Student: How does a nanobody grip a surface where greasy side chains lie close to charged ones? The target is a Roadblock/LAMTOR2 domain-containing protein from a Thermoproteota archaeon.

Target sequence: MFREVSLSERLERLLKLLTNDCPNVEAAALVSTDGLIMASALNGDADEDKVAAMSAALLSVAEKIGRELGRGDFEAAIVRGSEGLAIVTPVDSEALLVVLAGKRSRLGLILYEMKHVSNMLKQELKGVQPL

Starting nanobody: QVQLVETGGGLVQAGGSLRLSCATSGFSVSLARSGWYRQAPGKERELVASIGRGGRTYYADSVKGRFTISRDNAKNTISLEMNSLKPDDTAVYYCNILIFGRGVENNWGQGTQVTVSS

In silico complex, binder last:
Amino acid sequence: MFREVSLSERLERLLKLLTNDCPNVEAAALVSTDGLIMASALNGDADEDKVAAMSAALLSVAEKIGRELGRGDFEAAIVRGSEGLAIVTPVDSEALLVVLAGKRSRLGLILYEMKHVSNMLKQELKGVQPL
Amino acid sequence: QVQLVETGGGLVQAGGSLRLSCATSGFSVSLARSGWYRQAPGKERELVASIGRGGRTYYADSVKGRFTISRDNAKNTISLEMNSLKPDDTAVYYCNILIFGRGVENNWGQGTQVTVSS
Repeated sequence: MFREVSLSERLERLLKLLTNDCPNVEAAALVSTDGLIMASALNGDADEDKVAAMSAALLSVAEKIGRELGRGDFEAAIVRGSEGLAIVTPVDSEALLVVLAGKRSRLGLILYEMKHVSNMLKQELKGVQPL
Repeated sequence: QVQLVETGGGLVQAGGSLRLSCATSGFSVSLARSGWYRQAPGKERELVASIGRGGRTYYADSVKGRFTISRDNAKNTISLEMNSLKPDDTAVYYCNILIFGRGVENNWGQGTQVTVSS
């Protein structure tokens, strides 16, 4: 009964702050920069592996744009489609926070909450002591 | 079962060099994010350097230009080359691998002491 909460579970709980507390956020995921899922809070039809792979590909292009066009370090990539938003932001040098949100999403609010959750995810990934 | 064993620590004079090595077993280092952390007495553990599955590296500002992380997939080892050492680098250094794809697992070594004398 009384196992300690795993790193995976702690990361999932943090992602659920986005899906539970941000209006119109449909999915949140923590993914590696090389395209692997690390943790997710996905409701409905989102495919974890597809989200991870596409986010890494998007990062690759976004970083190149920032570097080649003098825009600086990557801070966010946003795809606005007819059915909503896909937003990718950094957590640390090796991890990304990804949000999928619906049509009537408030981008500014979502970005603000993603920054807050990103900081908490970063602290969890740093580790504190061996478990 | 994943096991990590650090070696290469010791006492060195300021300006000197050390090379830390982390022997790993039970998992291929090519499939994990790997890192070196350090903890000085009375301080929190801090990330010193990491290397991702794709080879991306990160360095803390305090060690940039002086430390180099590397990975040898054939030997299944992670190394930290430390140059121009300062007394402030004195700490226990821990090897870490972060495994994911079936959840996320942190795995830590026992640590190796590095002491830099002035």

Tutor: It has to cover hydrophobic groups without stranding charges away from water. Here the target's L7, L11, L36 and M38 share a site with its acidic D34, D92 and E94. Every structure and binding verdict we discuss is computed, not measured. Numbering runs sequentially along each chain, without an antibody scheme.

Student: The first round swaps the binder's R33->K in CDR1 and R56->S in CDR2. Does that hurt or help?

Tutor: It is predicted to hurt, so the starting nanobody remains the working design. R33 forms a salt bridge with the target's D92, and R56 with its E63. The variant has no reliable pose, and the blame can't be divided between the swaps.

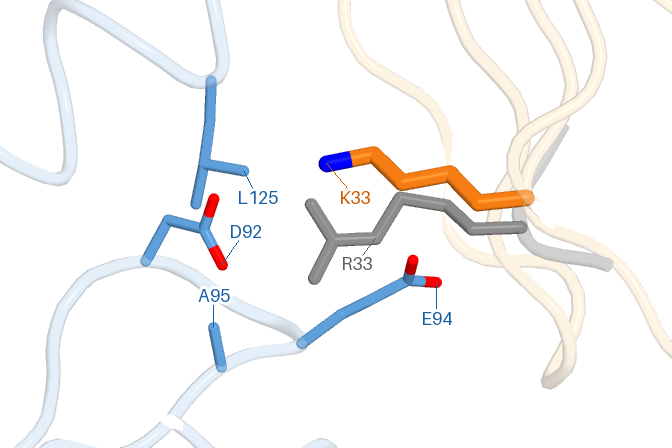
R33->K near the target's D92 and E94, with the old side chain gray, the new one orange and target residues blue. In every panel, a dashed line is a polar contact in that particular model; some don't hold up in repeat predictions, and the text doesn't count them.

Student: Would G52->Y, in CDR2, outcompete the working design?

Tutor: Plausibly yes, by prediction, and it carries forward. Glycine only grazes the target's E94, while tyrosine rests against it. The pose shifts: the binder's R53 gains a salt bridge and backbone hydrogen bond with E94, while R56 loses the target's E63. Filling that space probably favors the new seating.

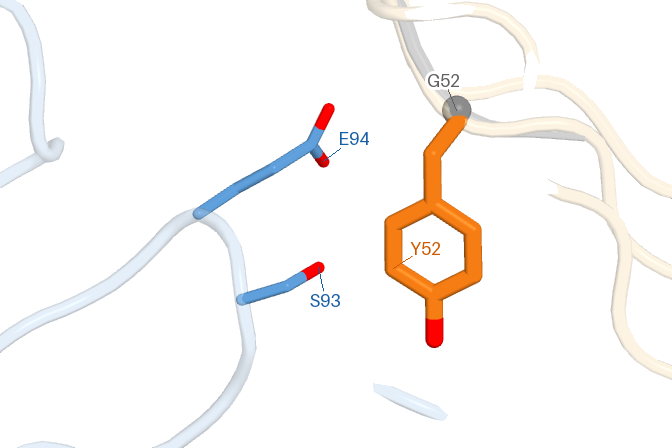
G52->Y beside the target's S93 and E94, with the old binder overlaid on the new pose.

Student: Do R53->T and, in CDR3, V104->L raise, lower or preserve binding?

Tutor: They preserve predicted binding, and neither is kept. Threonine gives up salt bridges to the target's D34 and E94 but hydrogen-bonds to E94. Leucine retains the target's L7 and M38 while losing L11. The binder's E105 gains a hydrogen bond to L7's backbone, so losses and gains may cancel.

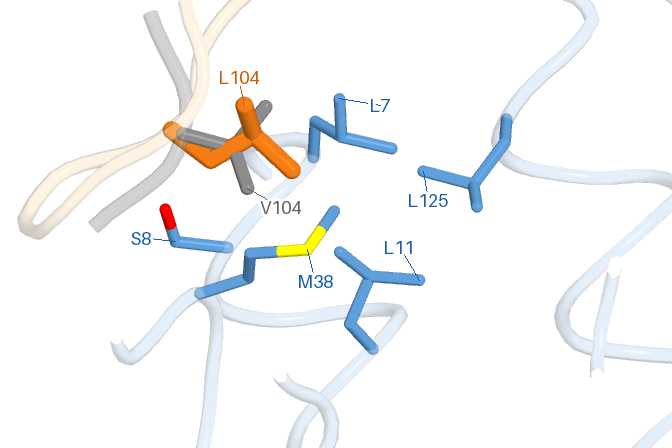
V104->L among the target's L7, L11 and M38.

Student: Do R56->D and CDR3's N106->E hurt or help?

Tutor: They help in the model, and both stay. R56 now only brushes the target's S93, and aspartate makes no lasting contact. N106 leans on the target's L7, whereas the longer glutamate hydrogen-bonds to L7's backbone and lies against V128. That could explain the gain, but neither swap is tested alone.

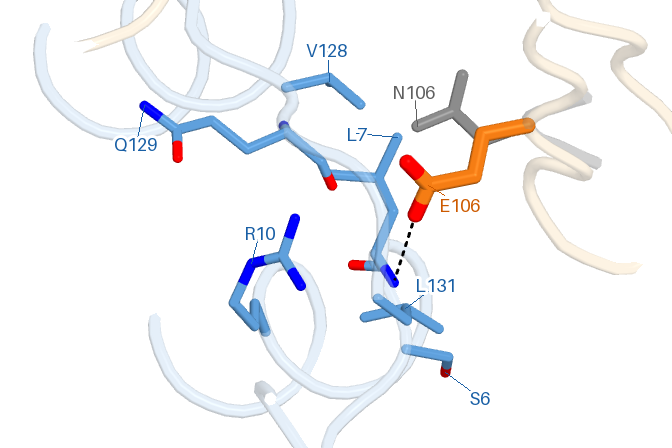
N106->E near the target's L7, R10 and V128.

Student: Would L31->K, in CDR1, beat the working design?

Tutor: Plausibly not; the predictions are evenly matched, so it is set aside. Neither side chain steadily touches the target. Elsewhere, the binder's E106 trades its bond to the target's L7 for a salt bridge with R10.

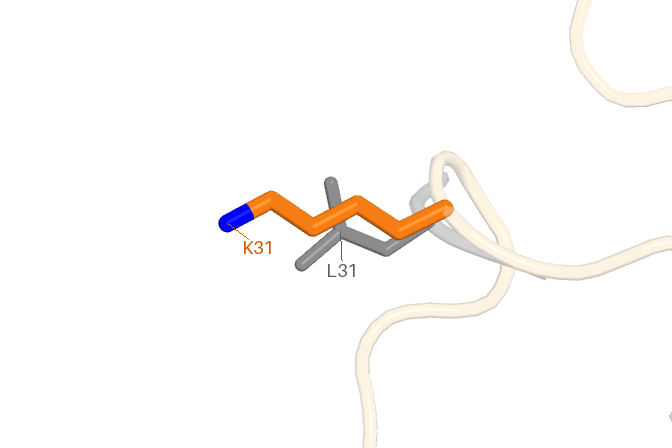
L31->K, with no target residue close enough to draw.

Student: Does V104->F raise, lower or preserve binding?

Tutor: It lowers predicted binding and is dropped. Phenylalanine still contacts the target's L7, L11 and M38, but valine's backbone hydrogen bond to S8 disappears, as does the binder's E106 bond to L7. The ring may push the loop out of position.

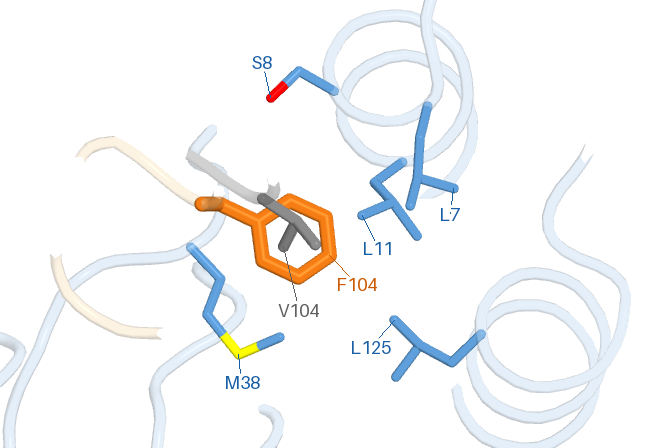
V104->F beside the target's L7, S8, L11 and M38.

Student: Does L98->Y, in CDR3, hurt or help?

Tutor: It is expected to hurt, so leucine stays. Leucine skims the target's L7 and L125. Tyrosine presses against L7, but the binder's E106 loses its hydrogen bond there. Extra bulk may cost a neighbor more than it adds.

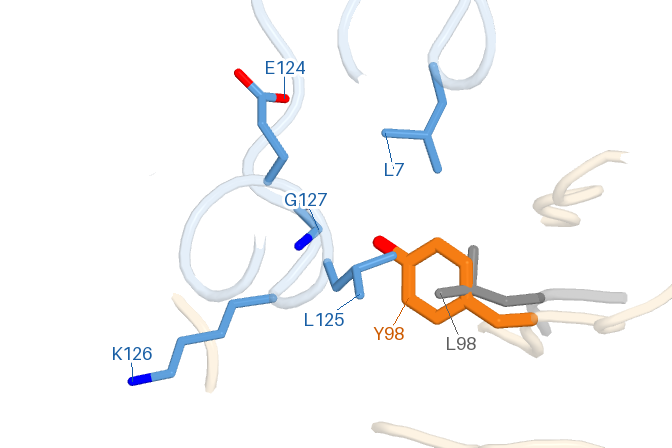
L98->Y near the target's L7 and L125.

Student: Would R102->G, also in CDR3, outcompete the working design?

Tutor: The prediction suggests it would, and it joins the working design. Arginine's salt bridges with the target's E48 and D49 vanish, but the binder's G102 and G101 now hydrogen-bond to the target's I37, backbone to backbone. The binder's F100 also settles against the target's L36. Glycine's flexibility probably lets the loop lie closer, outweighing the charge pairing.

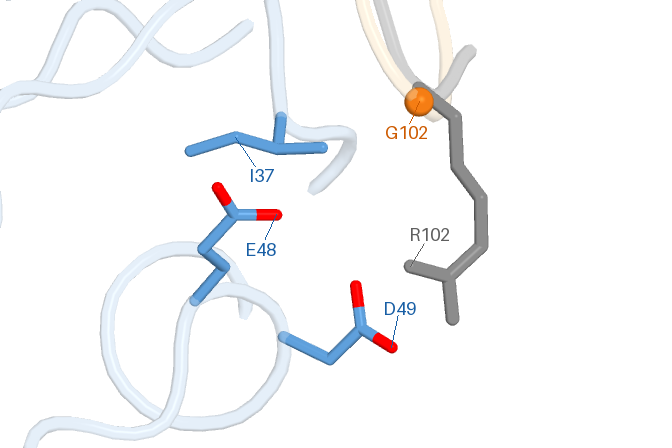
R102->G near the target's I37, E48 and D49.

Student: Does V104->T raise, lower or preserve binding?

Tutor: It lowers predicted binding sharply and is discarded. No reliable pose emerges. Threonine has nearly valine's shape but replaces a methyl with a hydroxyl, which the target's greasy L7, L11 and M38 probably cannot satisfy.

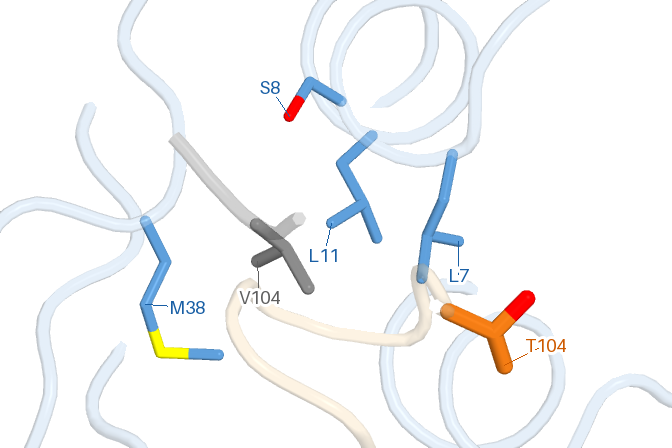
V104->T, overlaid on the earlier pose, near the target's L7, L11 and M38.

Student: Do Y58->E, in CDR2, and V104->L hurt or help together?

Tutor: They hurt badly in the model, and neither is kept. Glutamate replaces tyrosine's packing against the target's K126 with a salt bridge. Leucine loses the target's L11 and S8, and the binder's G101 through G103 all release the target's I37. Losing that backbone pairing may be the cost, though I can't pin it on either swap, and leucine is tolerated in the earlier pairing.

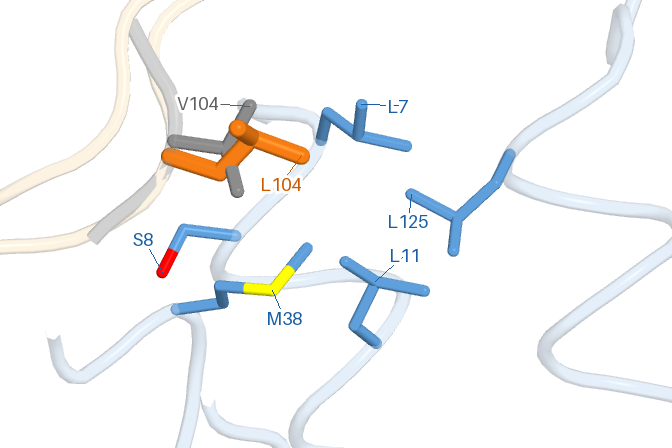
V104->L near the target's L7, S8, L11 and M38.

Student: Would G103->W outcompete the working design?

Tutor: No, it is predicted to lose heavily, so glycine stays. G103 hydrogen-bonds to the backbone of the target's I37. Tryptophan hardly reaches I37, and the neighboring glycines let go too. The binder's E106 gains a salt bridge with the target's R10, apparently poor compensation. Such close backbone contact probably leaves no room for a large ring.

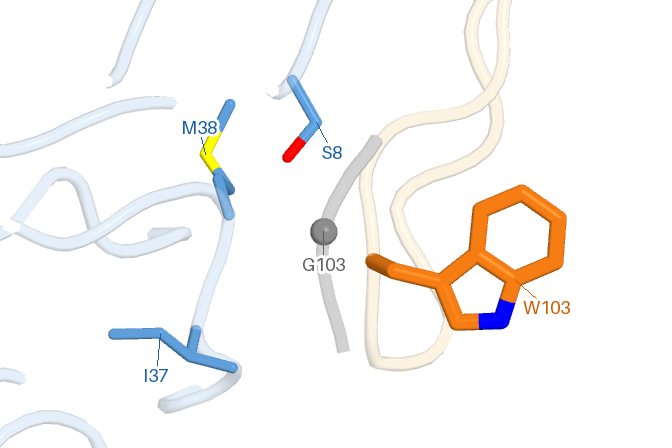
G103->W near the target's S8, I37 and M38.

Student: Do R53->Y and G101->M raise, lower or preserve binding?

Tutor: They greatly lower predicted binding, and both are dropped. The complex has no dependable pose. Tyrosine cannot reproduce arginine's salt bridges with the target's D34 and E94, and methionine may disturb the backbone pairing with its I37. Either or both could be responsible.

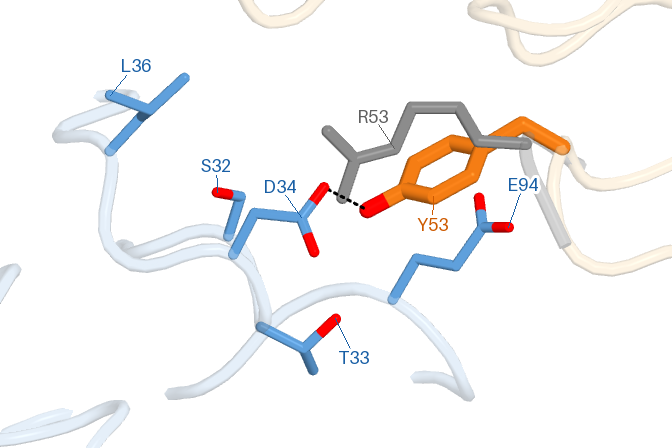
R53->Y near the target's D34, L36 and E94.

Student: Does L31->K hurt or help when paired with CDR3's E105->T?

Tutor: The pair is predicted to help, and both carry forward. Neither position steadily touches the target before or after, so contacts don't explain it. L31->K alone is neutral on an earlier design, but E105->T is never tested alone.

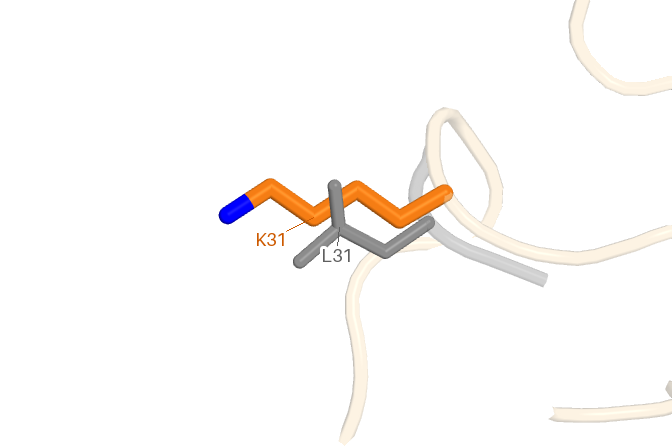
L31->K, with no target residue within drawing range.

Student: Would V104->Y beat the working design?

Tutor: No, it falls far behind in the prediction, and valine stays. The variant finds no convincing pose. Tyrosine brings both bulk and a hydroxyl to the target's L7, L11 and M38, probably combining the drawbacks of phenylalanine and threonine.

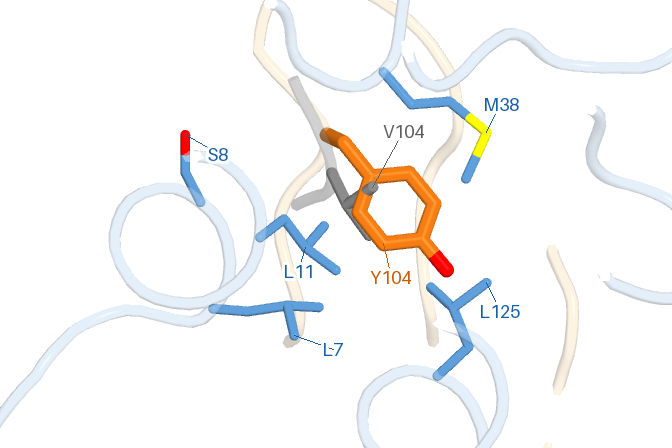
V104->Y beside the target's L7, L11 and M38.

Student: Does Y58->R raise, lower or preserve binding?

Tutor: It preserves modelled binding and isn't adopted. Tyrosine's contact with the target's K126 goes, arginine only brushes its S93, and the binder's Y52 now rests on S93. That K126 contact seems dispensable.

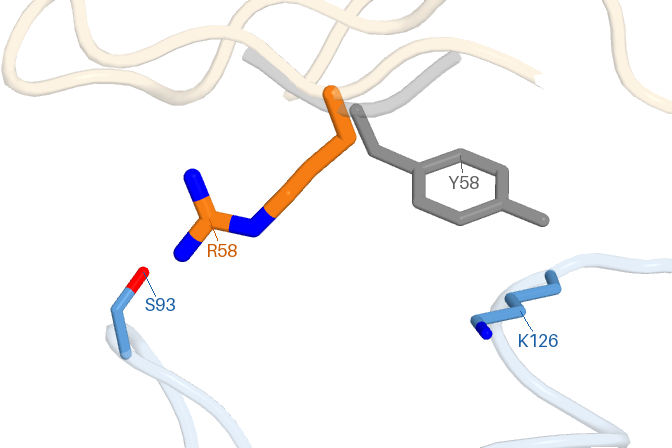
Y58->R near the target's S93 and K126.

Student: Does R33->N hurt or help?

Tutor: It is predicted to hurt severely, so arginine stays. R33 now forms salt bridges with the target's D92 and E94, and the variant has no trustworthy pose. Asparagine, short and neutral, presumably lacks the reach and charge for that patch.

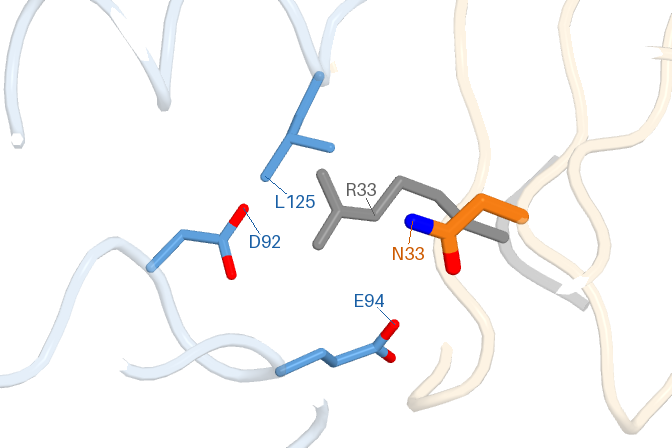
R33->N near the target's D92 and E94.

Student: Which design is best overall?

Tutor: The one carrying L31->K, G52->Y, R56->D, R102->G, E105->T and N106->E. Its predicted binding is far better than the start's, with a confidently modelled interface.

Final nanobody: QVQLVETGGGLVQAGGSLRLSCATSGFSVSKARSGWYRQAPGKERELVASIYRGGDTYYADSVKGRFTISRDNAKNTISLEMNSLKPDDTAVYYCNILIFGGGVTENWGQGTQVTVSS

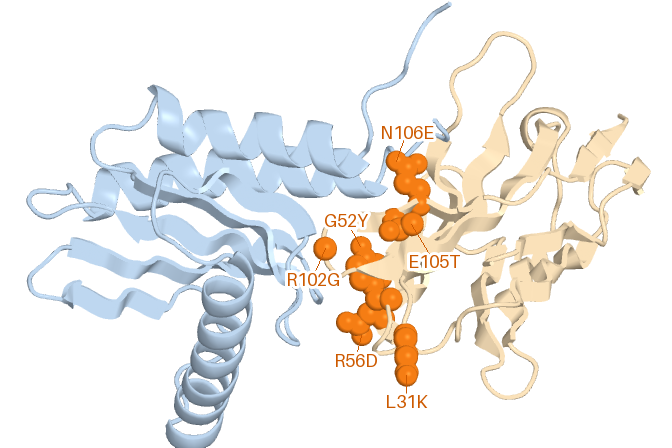
The final complex, with the target pale blue, the binder pale orange and side chains that differ from the start as orange spheres.

Student: So what does this target want?

Tutor: The predictions favor a compact, hydrophobic valine at binder position 104, against the target's L7, L11 and M38. Glycines at 101 through 103 pair with the backbone of the target's I37, while the binder's F100 covers L36 and M38. The target's acidic patch favors arginine at binder position 33 and tyrosine at 52, with the binder's R53 adding salt bridges that may be replaceable. The binder's L98, E106 and W108 line the target's V128, and E106 also hydrogen-bonds to the backbone of its L7.

The predictions disfavor polar or aromatic side chains at binder position 104, bulk at 103, tyrosine at 98 and a short, neutral residue at 33. They also caution against prizing a salt bridge that comes at the expense of the CDR3 backbone pairing.